Designing a Nanobody Against a YjbQ Family Protein

Target, a YjbQ family protein from Anaerolineae: MVVTQEFHLSTEGYCDIHNITEAVAAAVQASGLNQGIATVFTPSATSAITTVEYESGMLADFEDFFERVAAQAWEYKHNQRWHDGNGFSHVRAALLGPSLSVPFTNKRLMLGTWQQIVFIDFDNRRRSRKVIIQLIGD

Starting nanobody, numbered sequentially along the chain: DVQLVESGGGVVQPGGSLRLSCVASGYISSFSSMGWYRQAPGKEREKVAHIYWGGTETYADSAKGRFTISRDESKNTVYLQMNSLRPEDTAAYYCRARFRSLIGIYWGQGTLVTVSS

All structures and binding outcomes here are computed predictions, not laboratory measurements.

Round 1. The starting design cannot be placed on the target with confidence, so its CDR2 residue W53 has no known partners. What does W53->V do?

Prediction: Binding improves, and this design becomes the current lead. V53 packs against A60 and D64 on a target helix. A compact side chain probably lets the loop settle closer than tryptophan allows.

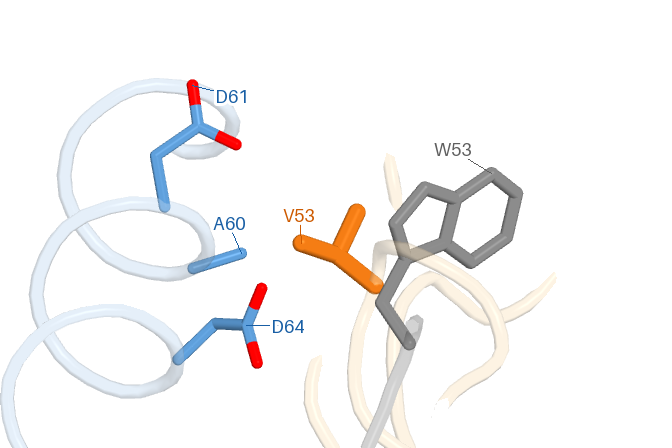
W53->V near target A60, D61 and D64, with the old side chain gray, the new one orange and target residues blue. Each close-up shows one of several predicted models, with close polar atoms joined by dashes; a bond that most other predictions lack is treated as absent in the text.

Round 2. Beside V53 and its contacts with target A60 and D64, binder G54 only grazes D64. What follows from V53->W/G54->Q?

Prediction: Affinity decreases, and the lead stands. W53 touches target A60 and hydrogen-bonds to D61, while Q54 hydrogen-bonds to target R68. Packing against D64 is lost, however, and the added bulk may outweigh the new bonds.

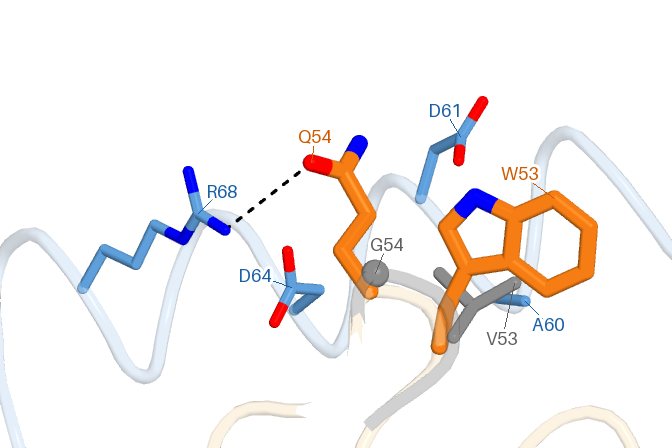
V53->W/G54->Q with target A60, D61, D64 and R68.

Round 3. Y59, in CDR2, brushes target A73. How does Y59->Q fare?

Prediction: The mutation is harmless, but is not kept. Glutamine makes the same faint contact, suggesting that the ring contributes little here.

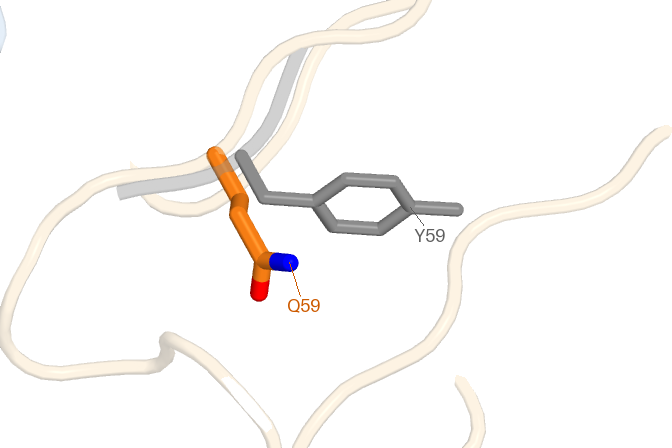
Y59->Q, with no target residue near enough to be drawn.

Round 4. CDR3's R98 forms a salt bridge with target E63, hydrogen-bonds to the C15 backbone and packs against L59 and A60. What happens with R98->K?

Prediction: Binding is weaker, so arginine stays. Lysine keeps the salt bridge and bonds to the backbone of target Y14 and C15, but loses the packing. The nanobody shifts, breaking the bridge from its K47 to target E67. Arginine's broad, flat tip seems to supply a fit that charge alone cannot.

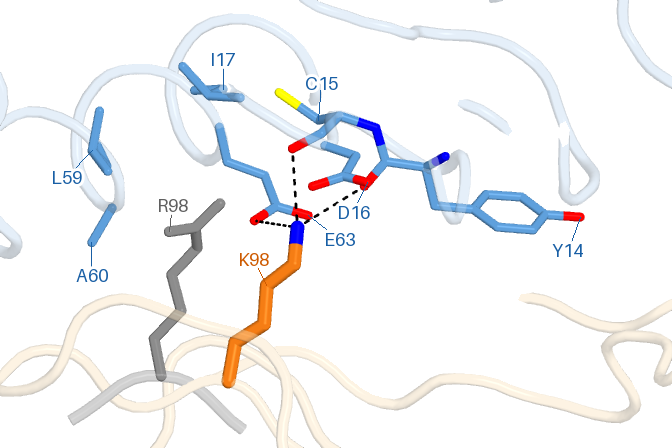
R98->K with target Y14, C15, L59, A60 and E63.

Round 5. T56, in CDR2, hydrogen-bonds to target R68. What is the effect of T56->S?

Prediction: It impairs binding and is dropped. The new serine loses that bond and merely skims target D64, and binder K47 again leaves target E67 for Q72. Threonine's methyl group may help orient its hydroxyl.

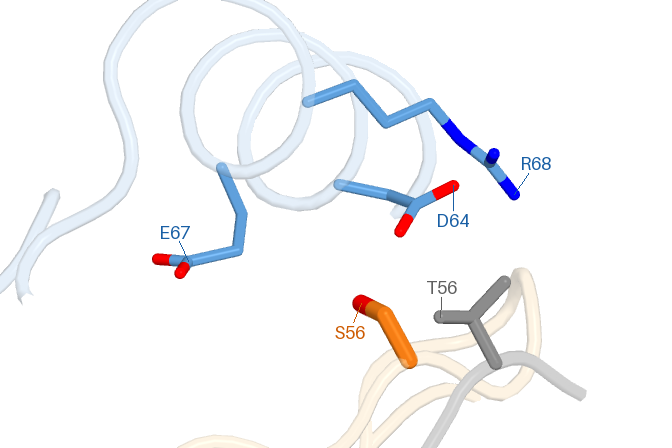
T56->S with target D64, E67 and R68.

Round 6. I103, in CDR3, rests against target Y54, E55, S56 and L59. What comes of I103->T?

Prediction: Affinity increases, giving a new lead. T103 touches the same four residues. Elsewhere, binder S33 gains a hydrogen bond to target E63, while binder R98 loses its packing against A60. A smaller side chain with a hydroxyl plausibly suits this partly polar patch.

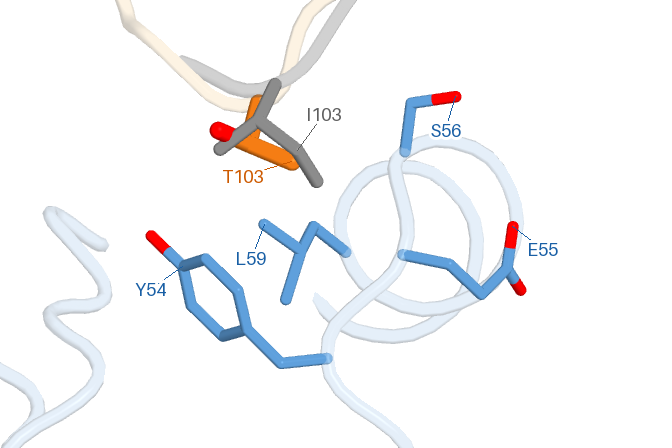
I103->T with target Y54, E55, S56 and L59.

Round 7. V53 still sits against target A60 and D64. Where does V53->F take the design?

Prediction: The loss is large, and valine stays. F53 gives up A60 and hardly reaches D64. As with tryptophan, the ring is probably too big to nestle against the helix.

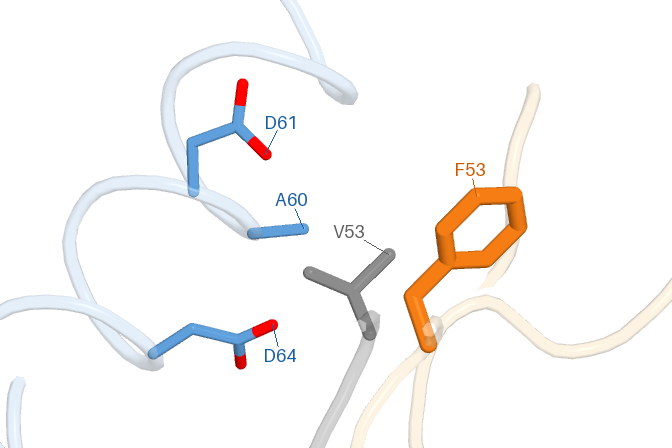
V53->F with target A60, D61 and D64.

Round 8. V53 contacts target A60 and D64, and T103 contacts target Y54, E55, S56 and L59. What about V53->W/T103->P?

Prediction: Binding is much weaker, and neither mutation is kept. W53 only grazes target D64, P103 retains just target Y54, and the nanobody moves on the surface. Bulk at 53 and a backbone constrained by proline could both contribute.

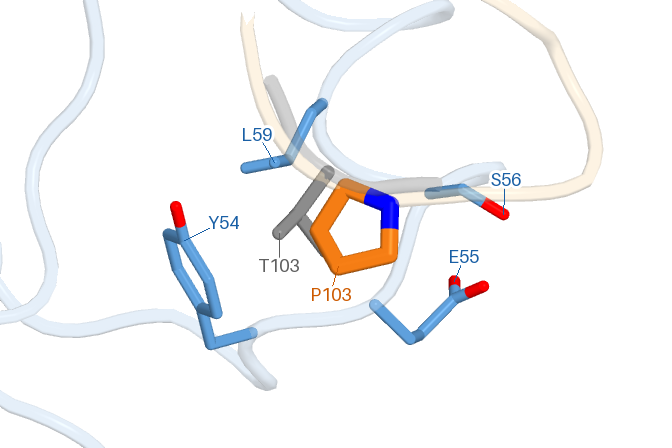
T103->P with target Y54, E55, S56 and L59.

Round 9. V53 lies next to the target's acidic D64, and CDR3's R100 hydrogen-bonds through its backbone to target S56. How does V53->K/R100->H turn out?

Prediction: Affinity decreases sharply, so the lead is unchanged. K53 touches target A60 and forms a salt bridge with D61, but no longer packs against D64. H100 keeps the backbone bond. Shape may matter more than charge at 53, though the histidine could share the blame.

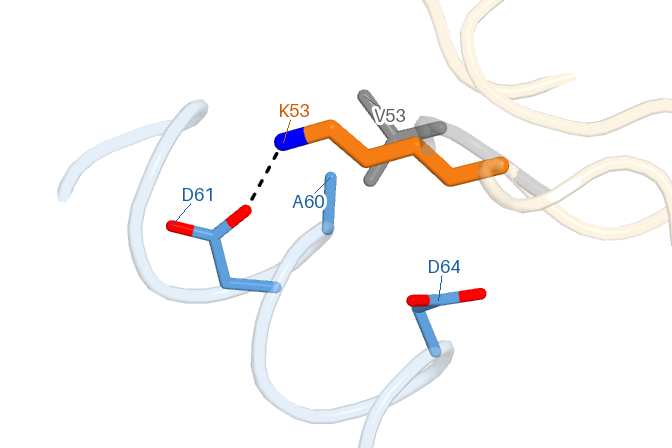
V53->K with target A60, D61 and D64.

Round 10. T58, in CDR2, leans on target E67. What does T58->N bring?

Prediction: The mutation is harmful and is set aside. N58 adds a hydrogen bond to E67, but binder K47 loses its salt bridge to that residue, and binder S33 its bond to target E63. One new bond apparently costs a better arrangement around it.

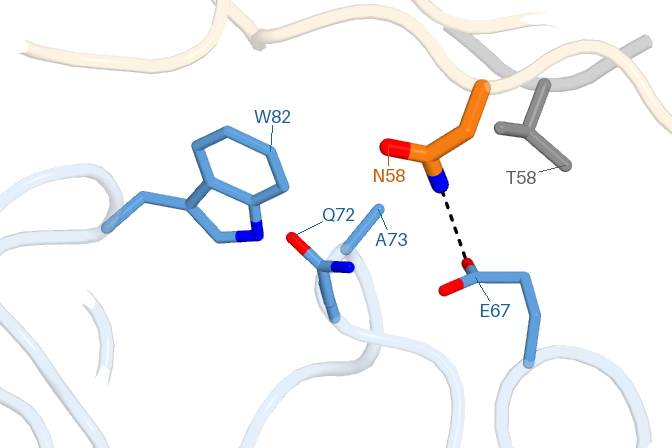
T58->N with target E67, Q72, A73 and W82.

Round 11. In CDR2, G54 lightly touches target D64 and R68, while E57 has no steady partner. What results from G54->S/E57->I?

Prediction: Binding is stronger, and both mutations enter the lead. S54 hydrogen-bonds to target D64 through both side chain and backbone, and binder R45 gains a bond to the target's E12 backbone. I57 makes no lasting contact. Serine offers the visible explanation, but removing a negative charge near an acidic surface may also help.

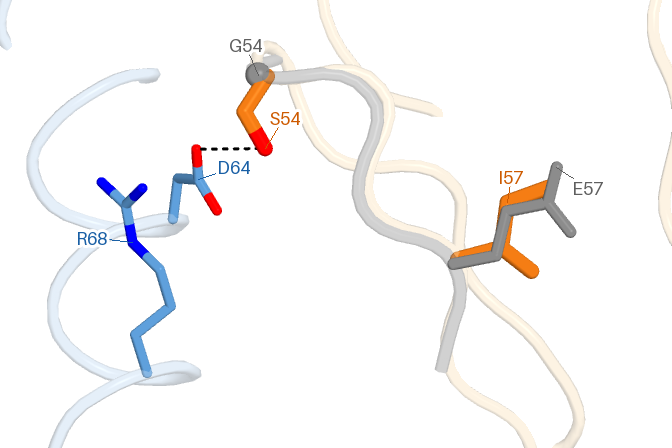
G54->S/E57->I with target D64 and R68.

Round 12. CDR2's Y52 lies across target E63, D64 and E67 and hydrogen-bonds to E67, while R100 bonds through its backbone to target S56. What is expected of Y52->F/R100->L?

Prediction: The pair impairs binding and is discarded. F52 keeps the packing but has no hydroxyl for E67, and binder S54 loses its backbone bond to target D64. L100 preserves the bond to S56. The missing hydroxyl is a likely cause, as is the lost positive charge.

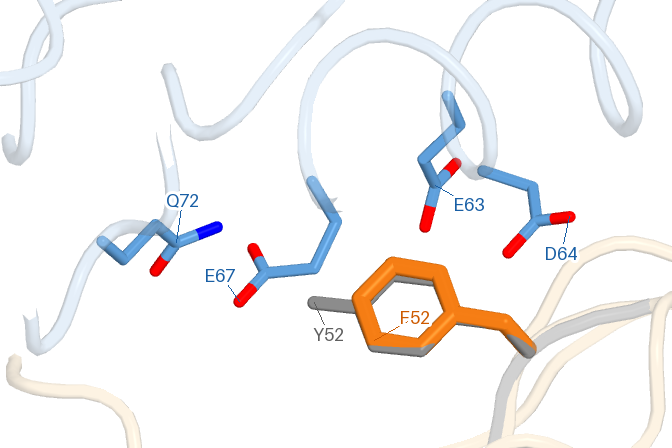
Y52->F with target E63, D64, E67 and Q72.

Round 13. Near R100 and its backbone bond to target S56, binder L102 just touches the same residue. How does the design respond to R100->K/L102->G?

Prediction: Affinity decreases, and the lead holds. Both contacts persist, so they do not explain the loss. Glycine might make CDR3 too flexible.

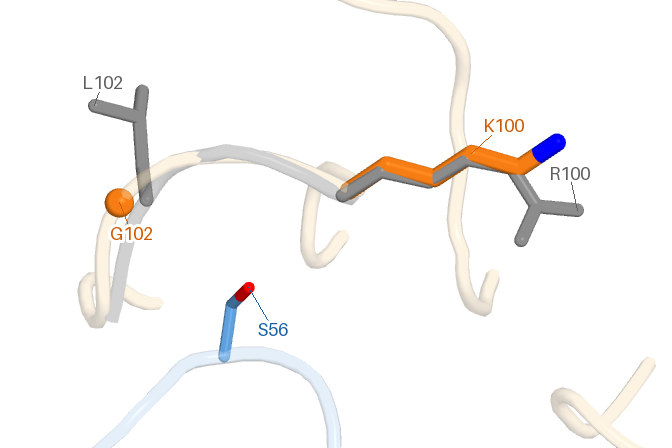
R100->K/L102->G with target S56.

Round 14. Y52 spans target E63, D64 and E67, and R98 engages target E63 and the C15 backbone. What happens under Y52->A/R98->H?

Prediction: This is a large loss, and both mutations are rejected. The nanobody no longer has a reliable placement. Alanine removes the ring, and histidine is shorter than arginine and mostly uncharged, so two anchors probably go at once.

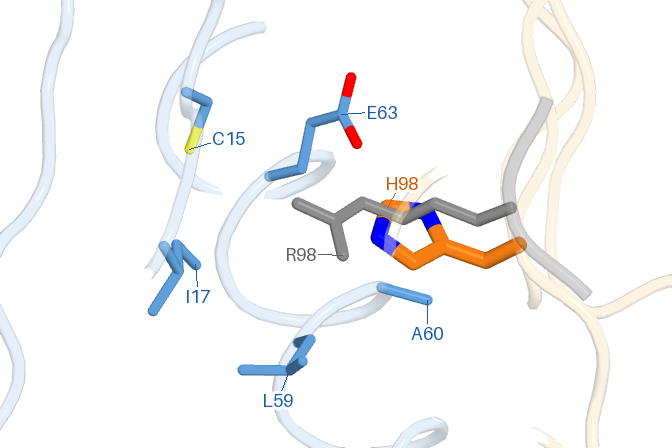
R98->H with target C15, I17, L59, A60 and E63.

Round 15. In the current lead, T58 scarcely touches target E67, and T103 packs against target Y54, E55 and L59. What does T58->R/T103->Y do?

Prediction: Binding is weaker, so both threonines stay. R58 packs against target E67 without a salt bridge, and Y103 adds contact with target S56. Meanwhile, binder R45 loses its bond to target E12, and binder S54 its backbone bond to target D64. The larger side chains may nudge these partners apart.

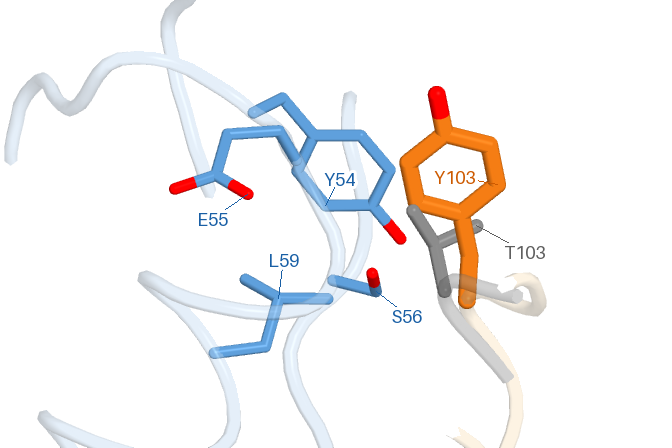
T103->Y with target Y54, E55, S56 and L59.

The best design is the lead from round 11, carrying W53->V/G54->S/E57->I/I103->T. Its predicted binding is far stronger than that of the start, with moderate confidence in the modelled interface.

Final sequence: DVQLVESGGGVVQPGGSLRLSCVASGYISSFSSMGWYRQAPGKEREKVAHIYVSGTITYADSAKGRFTISRDESKNTVYLQMNSLRPEDTAAYYCRARFRSLTGIYWGQGTLVTVSS

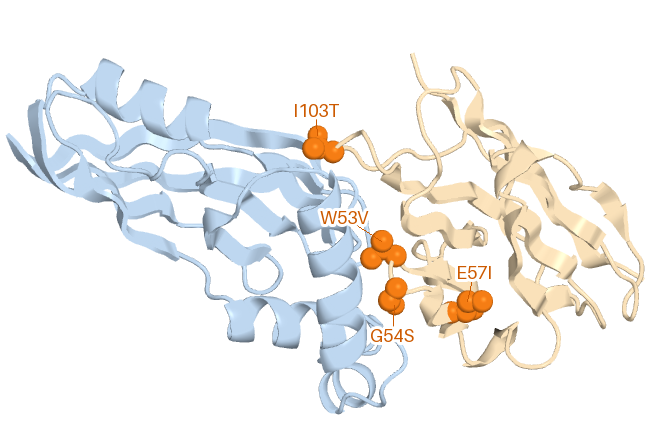
The final complex, with the target pale blue, the binder pale orange and side chains that differ from the start as orange spheres.

What does this target want? The predictions favor positive charges and hydrogen-bond donors facing its acidic helix. Target E63 pairs with binder R96 and R98 and accepts bonds from S33 and H50. Target E67 engages binder K47 and Y52, and target D64 bonds to binder S54. Arginine is preferred to lysine at 98, and a ring with a hydroxyl appears to suit 52. The framework contributes too, with binder Y37, E44, R45 and W107 meeting the target's loops at E12, Y14 and R125.

Elsewhere, the predictions favor compact, branched side chains on the binder: valine at 53 and threonine at 56, 58 and 103. Position 59 tolerates glutamine. They argue against bulky residues at 53 and, less certainly, against proline or tyrosine at 103 and replacing R100, since those were tried only in pairs. They also caution against adding a polar contact at the expense of close packing or the bridge from binder K47 to target E67.